Mutations of a helical minibinder against an Exiguobacterium RrF2 family transcriptional regulator

The binder covered a largely hydrophobic, helical surface of the RrF2 family transcriptional regulator from Exiguobacterium, together with a loop near the target's N-terminus. It was a 69-residue minibinder with two helices.

Target sequence: MRSVTYMRITVAMEYGIATILYVGQESTSSRSGKTRYVTIEEISRACGISRNHLNKVVYLLGQSGLLHTFRGRNGGMTLGKPLSAISLGEVIQLFQTEWHWSEVGSFQRRIQSLLQVPLQEAQHSSYLVLNQISFADLLKQM

Starting binder sequence: MEALDRLLLRILRHYARALGRVYARAIRREGDPEVRKGLRRFYRAELRSVAEAEERIRRRIRERARAAQ

Predicted complex (target, then binder):
Amino acid sequence: MRSVTYMRITVAMEYGIATILYVGQESTSSRSGKTRYVTIEEISRACGISRNHLNKVVYLLGQSGLLHTFRGRNGGMTLGKPLSAISLGEVIQLFQTEWHWSEVGSFQRRIQSLLQVPLQEAQHSSYLVLNQISFADLLKQM
Amino acid sequence: MEALDRLLLRILRHYARALGRVYARAIRREGDPEVRKGLRRFYRAELRSVAEAEERIRRRIRERARAAQ
């Protein structure tokens, strides 16, 4: 089975990046050394992102293990792994949409077949750069 | 946030250059005029997607600069 993935920088992806940065910043800023749980409402207010959009973004980040989310009346979240272990490339990759060969015509399937390897090559060089940038690196530059 | 926005613009520019190279090669190697036309159409669609992301980010940088004055 073959698939084609396009590299896109979407609004949802930008919200995901902002969310990880905020949660990471608030976790490392704890003065008491206690784990601080960050809420959807808090991120929505700080980043200017609607709660509806954040719910979707946080769900995806939680499913991927980039965040740990907790249920409850004022549920919250923490990082699922250290900022130094989260690369920009893996977050961007998480939000990409795959295109699979399905019920398209033979001509369109031919075009997509020709593009699979070239698009992987084009994306690979970009991801080589993106994968070397951790969220810890990003936070230091802020 | 400005540092991240400018990084994303650099990545998008890099990706657009890579797209150009791979599509140019694919079109050069393809003898069927209809397949070449299809490749050009896909290339233009990808470039539009990149340009839309770039404009969104540039607009954000401009708005941030205005708010700082």
């Amino acid at each position: 089975m073959r698939s084609v993935t396009y590299m896109r920088i979407t609004v949802a992806m930008e919200y995901g990046i902002a969310t990880i940065l905020y949660v990471g910043q608030e976790s490392t800023s704890s003065r008491s050394g206690k784990t601080r749980y960050v809420t959807i409402e808090e991120i929505s207010r700080a980043c200017g992102i609607s709660r509806n959009h954040l719910n979707k973004v946080v769900y995806l980040l939680g499913q991927s293990g980039l965040l740990h989310t907790f249920r409850g009346r004022n549920g919250g979240m923490t990082l699922g792994k250290p900022l130094s272990a989260i690369s920009l490339g893996e977050v961007i990759q998480l939000f990409q949409t795959e295109w699979h060969w399905s019920e398209v015509g033979s001509f369109q399937r031919r075009i997509q077949s020709l593009l699979q390897v070239p698009l992987q090559e084009a994306q690979h060089s970009s991801y080589l750069v993106l994968n070397q940038i951790s969220f810890a690196d990003l936070l230091k530059q802020m | 946030m400005e540092a991240l926005d400018r990084l994303l613009l650099r990545i998008l520019r890099h990706y657009a250059r890579a797209l150009g190279r791979v599509y140019a090669r694919a079109i050069r190697r393809e003898g069927d005029p209809e397949v070449r036309k299809g490749l050009r159409r896909f290339y233009r669609a990808e470039l539009r997607s990149v340009a839309e992301a770039e404009e969104r980010i540039r607009r954000r940088i401009r708005e941030r600069a205005r708010a700082a004055q």

At the start, the binder's first helix ran along the target from L138 to L115. Its second helix covered target I111 and L115 and formed salt bridges with target R8 and E14. All structures and binding effects described here were computed, and none was measured. Each candidate was made from, and compared with, the best design so far, called the reference.

1. Y23H with E46K reduced predicted binding, and neither was kept. Binder Y23 had rested on target L115, whereas histidine found no lasting partner. K46 lay against target Y6 and W99, but target R8 lost its salt bridge with binder E46 and its hydrogen bond with binder S49. Either the charge reversal beside an arginine or the lost tyrosine contact could have been responsible.

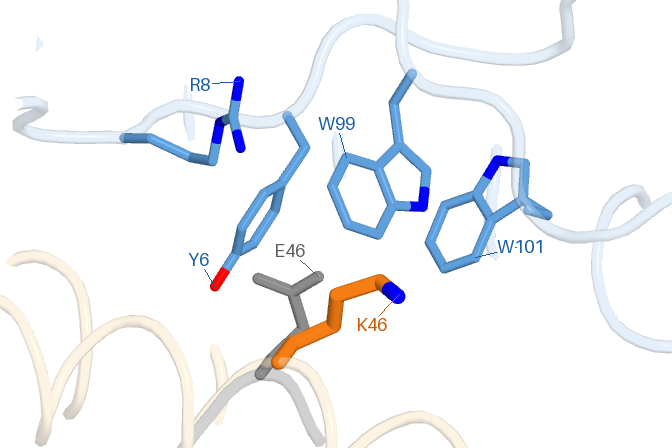
E46K near target Y6, R8, W99 and W101, with the old side chain in gray, the new one in orange and target residues in blue. Dashes in these pictures mark polar contacts in a single prediction; the text goes by what most predictions agree on, which may be fewer bonds.

2. E34F alone was computed to be unfavorable and was dropped. Phenylalanine met target F107, as glutamate had, so the ring added no new partner. Elsewhere, binder H14 lost its hydrogen bond to target S125 and its packing against S125 and S126, a distant change that the local contacts did not explain.

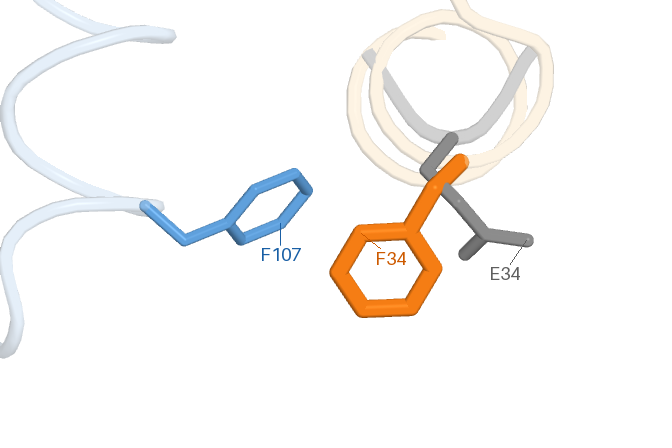
E34F beside target F107.

3. The candidate carrying L4M and R56I was predicted to bind much more weakly and was discarded. Binder L4 had contacted target L138, while R56 had engaged the target's I9 backbone, V11 and E14. Isoleucine can supply neither arginine's hydrogen bond nor its salt bridge, but the new complex could not be modelled reliably, leaving the cause uncertain.

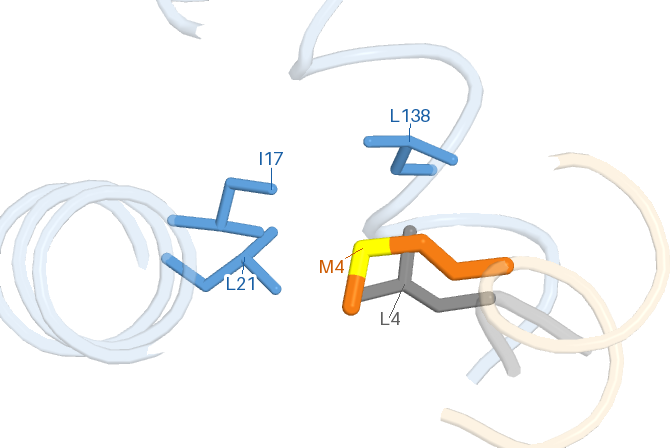
L4M with target I17, L21 and L138.

4. L7A and F42K together were predicted to diminish binding sharply, so the reference stood. Binder L7 had lain against target I133, and F42 against target I111 and L115. The mutated binder could not be placed with confidence. Shortening one hydrophobic side chain and putting a charge on a nonpolar patch were both plausible costs.

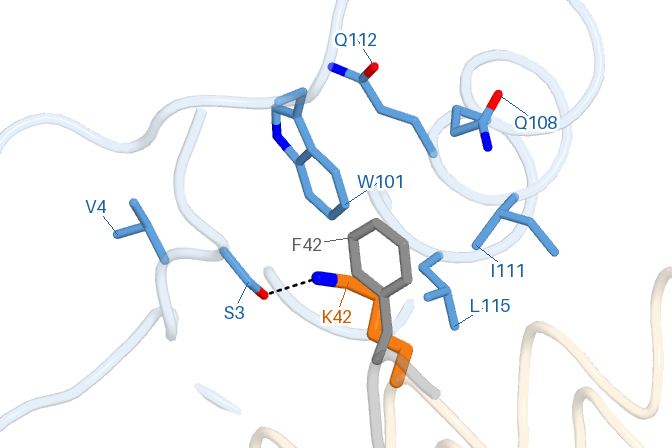
F42K among target W101, Q108, I111, Q112 and L115.

5. Y15E with E30T improved predicted binding, and this candidate became the reference. Binder Y15 had hydrogen-bonded to the target's M7 backbone and contacted M7, A122 and Q123; E15 lay against target Y6 instead. Position 30 traded a salt bridge with target R110 for contact with L114. Binder L8, A18 and V22 gained target E14, Y6 and L119, respectively, while contacts with target V129, I133 and L138 were lost. The first helix may have settled differently, but neither mutation could be credited alone.

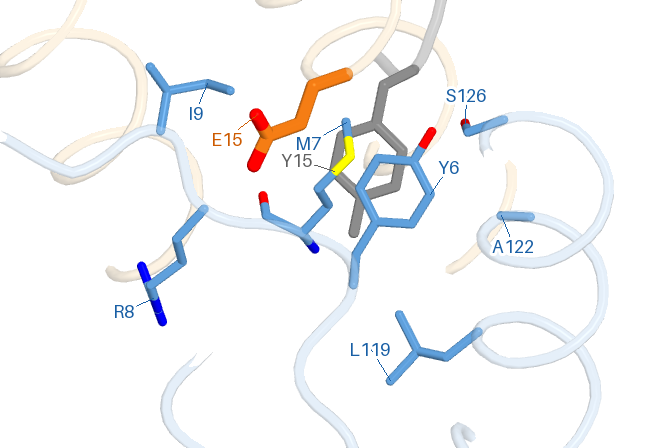
Y15E with target Y6, M7, R8, I9 and A122.

6. Predicted binding was reduced by L12Y with E46Q, and the pair was set aside. Y12 retained leucine's contact with target I9 and added hydrogen bonds to the I9 backbone and target E14. Binder E46 had by now only grazed target V4, T5 and Y6, whereas Q46 hydrogen-bonded to T5. Losses elsewhere, including binder I11 from target L130 and binder E15 from target Y6, may have outweighed these gains.

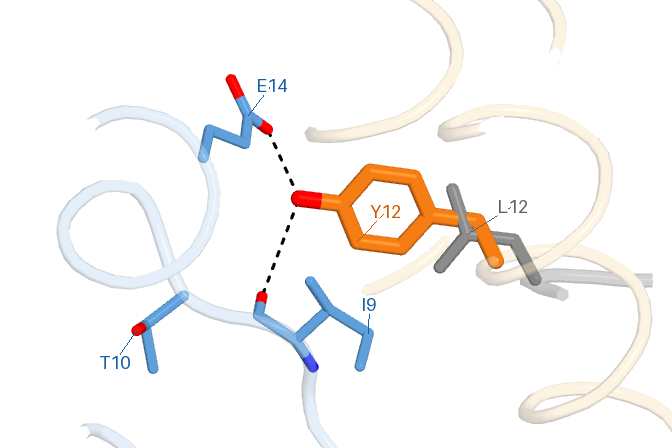
L12Y near target I9, T10 and E14.

7. H14F and I57V were together expected to hurt binding and were not adopted. Binder H14 had no persistent contact in this reference, while F14 reached target S126. Position 57 remained at the fringe of target E14. Hydrophobic contacts were also gained elsewhere, so the contacts did not account for the result.

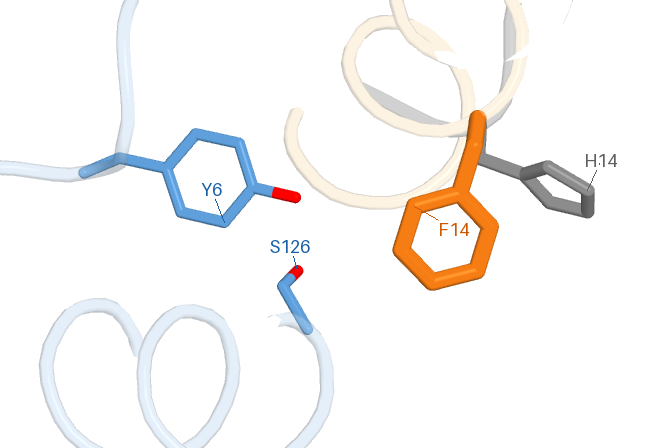
H14F beside target Y6 and S126.

8. The combination of M1V, R25M, R29L and G38I was computed to be strongly unfavorable and was rejected. I38 settled against target F107 and I111, which glycine had scarcely reached. However, M25 lost arginine's salt bridge with target E121 and its contact with P118. V1 only brushed target M142, where methionine had engaged both A18 and M142, and L29 gave up a marginal contact with target L114. These losses probably contributed, in unknown proportions.

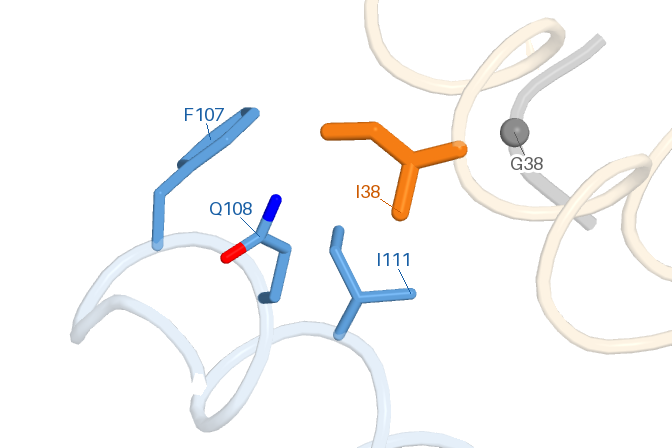
G38I with target F107, Q108 and I111.

9. M1F, L7N, E46R and I57V greatly reduced predicted binding, and none was carried forward. No dependable model of the complex emerged. Binder L7 had been near target L88 and L138, a nonpolar setting that may not suit asparagine, and R46 may have been repelled by target R8. Both explanations remained conjecture.

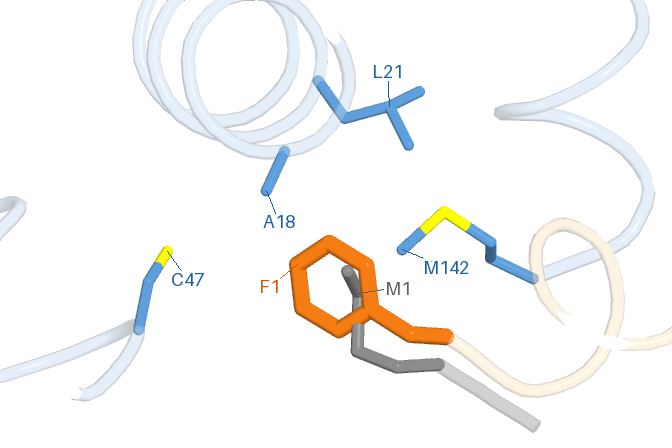
M1F among target A18, L21, C47 and M142.

10. With I11L, H14F, A26V and S49E, the binder was predicted to bind more tightly and became the reference. Position 11 shifted from target L130 to I9 and I92, while F14, replacing an unengaged histidine, covered target M7, S126, V129 and L130. Position 26 moved from target L114 to L115 and P118, and position 49 stayed at the edge of target R8. F14 had reached only S126 in candidate 7, so L11 may have made room for the ring, although no candidate isolated that effect.

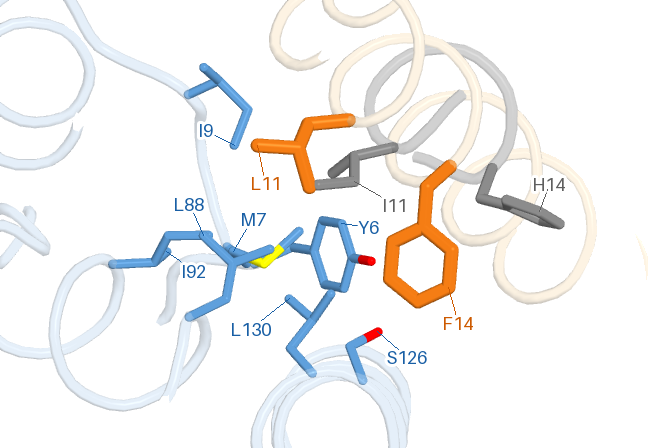
I11L and H14F with target M7, I9, L88, I92, S126 and L130.

11. L8Y, E15H, F42H and A65R left predicted binding essentially unchanged, and the reference was retained. Y8 kept leucine's contact with target E14, hydrogen-bonded to its backbone and reached I17. H15 exchanged target Y6 and R8 for M7 and I9, bonding to the M7 backbone. H42 kept target I111, lost Q112, gained W101 and hydrogen-bonded to Q108. Position 65 stayed off the interface. The new hydrogen bonds may have been offset by lost packing, such as binder L11 against target I9.

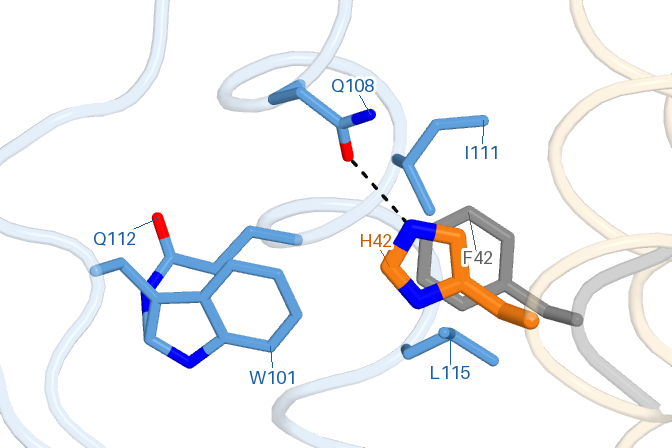
F42H amid target W101, Q108, I111, Q112 and L115.

12. L12Y alone was predicted to boost binding and entered the reference. Tyrosine preserved the contact with target I9 while also lying against target E14 and hydrogen-bonding to it. Binder E15 gained target I9, and binder E46 gained a hydrogen bond to target Y6. A ring tipped with a hydroxyl appeared to suit these neighboring nonpolar and acidic residues. The different outcome of candidate 6 could have reflected either E46Q or the earlier binder background.

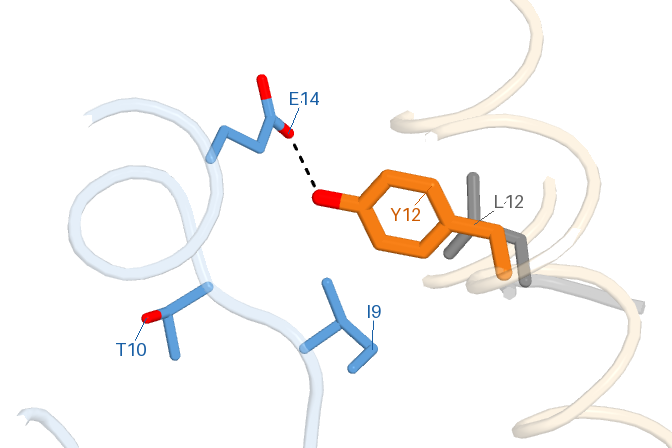
L12Y alongside target I9, T10 and E14.

13. G38Y was computed to be roughly neutral and was not kept. Tyrosine rested on target F107 and I111, which glycine had only skirted. Binder V26 gained target L115, but binder F42 lost target Q112, so filling this space may simply have redistributed the packing.

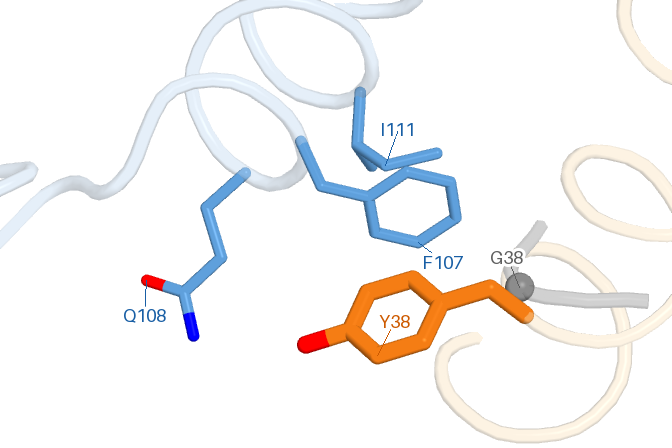
G38Y near target F107, Q108 and I111.

14. The candidate with M1N, Y12L, F14M and F42H was predicted to bind more weakly and was dropped. N1 lost target C47, and L12 kept target I9 but lost E14. M14 held target S126 and L130 without reaching M7 or V129, while H42 held target I111 but gave up W101, Q108 and Q112. Contact thinned at every mutated position, and the reversal of Y12 probably contributed, given candidate 12.

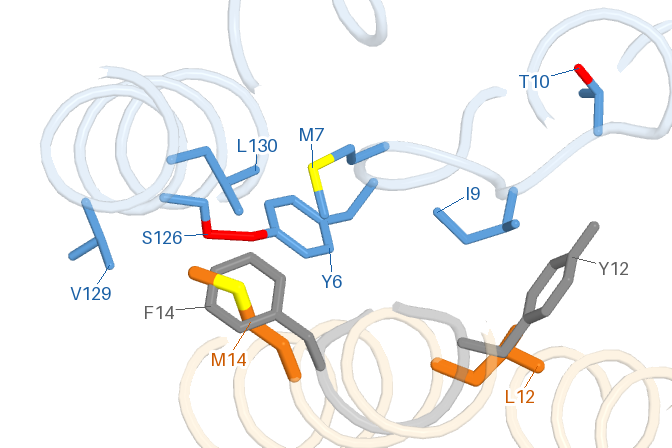
F14M and Y12L with target M7, I9, S126, V129 and L130.

15. Y12R with E15K was expected to hurt binding, and the reference stayed. R12 replaced tyrosine's hydrogen bond to target E14 with a salt bridge and bonded to the target's I9 backbone. Position 15 switched its hydrogen bond from the backbone of target I9 to that of M7. Meanwhile, binder F14 lost target M7, and binder E46 lost its bonds to target Y6 and R8. Added positive charge near R8 may have disturbed the fit along this loop.

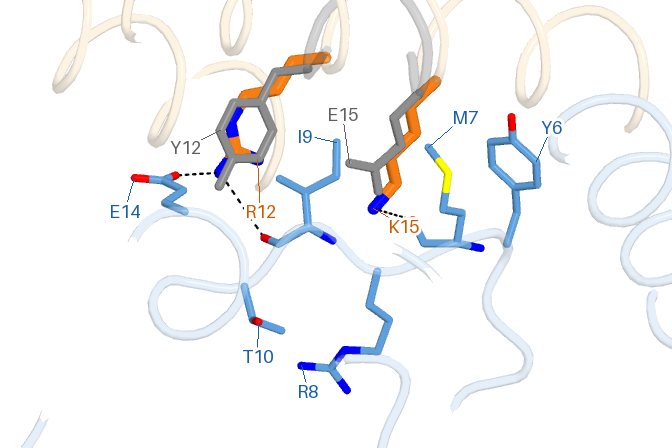
E15K and Y12R near target Y6, M7, R8, I9 and E14.

16. M1I diminished predicted binding and was not retained. Both side chains contacted target C47, and no other contact changed. The branched isoleucine may have fitted less easily than flexible methionine, but the contacts offered no explanation.

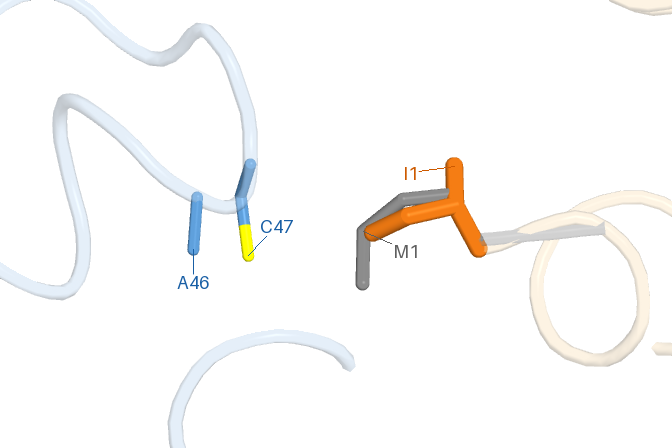
M1I beside target A46 and C47.

17. With E34I and E49D, predicted binding was about the same, and neither was adopted. I34 lay against target F107, which glutamate had only grazed, and D49 preserved the salt bridge that E49 now made with target R8. Binder D32 lost its salt bridge with target R110, and binder V35 lost target I111, perhaps cancelling the added packing.

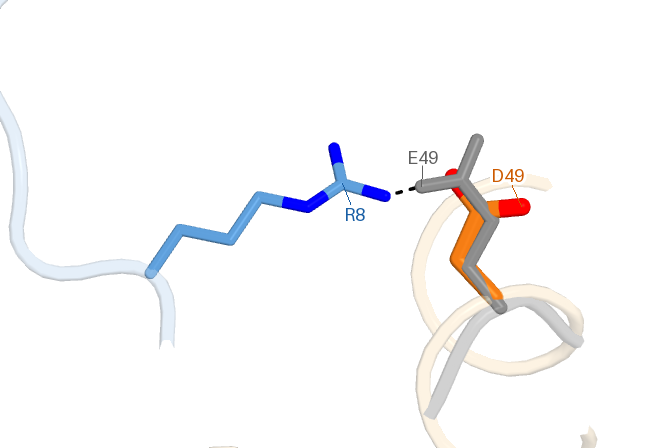
E49D with target R8.

The best design was candidate 12, which carried I11L, L12Y, H14F, Y15E, A26V, E30T and S49E. Its predicted binding was greatly improved over the start, and its interface was modelled with confidence.

Final binder sequence: MEALDRLLLRLYRFEARALGRVYARVIRRTGDPEVRKGLRRFYRAELREVAEAEERIRRRIRERARAAQ

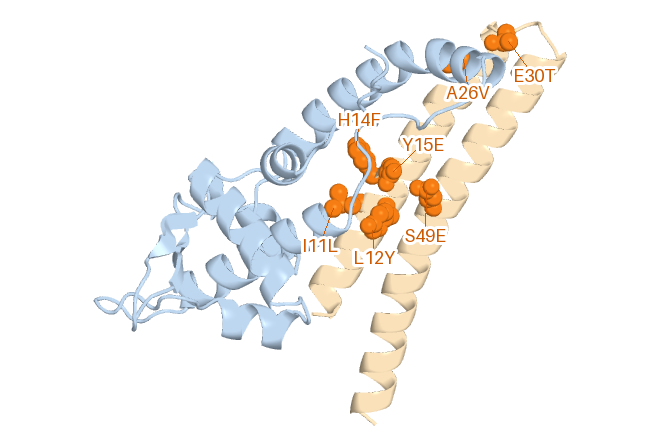
The whole final complex, with the target in pale blue, the binder in pale orange and side chains that differ from the start as orange spheres.

The predictions favored a binder that laid hydrophobic side chains along the target's helices. On the first binder helix, L11 met target L88 and I92, F14 covered target M7, S126, V129 and L130, and V22, Y23 and V26 covered target L115, P118 and L119. F14 was favored only in a combination that included L11. On the second helix, V35, L39 and F42 surrounded target I111.

Along the target's N-terminal segment, the predictions favored complementary polar groups. Tyrosine at binder position 12, spanning target I9 and E14, was the only substitution computed to help on its own. The best design also placed glutamate at position 15 against the target's I9 backbone, acidic residues at 46 and 49 against target R8, R56 against target E14, and, farther away, D32 against target R110.

The predictions argued against positive charge at binder positions 15 and 46, lysine at 42, small or polar residues at 7, and loss of the arginines at 25 and 56, although each was tested only alongside other mutations. Methionine was preferred to isoleucine at position 1, and extra bulk at 34 or 38, facing target F107, brought no predicted gain.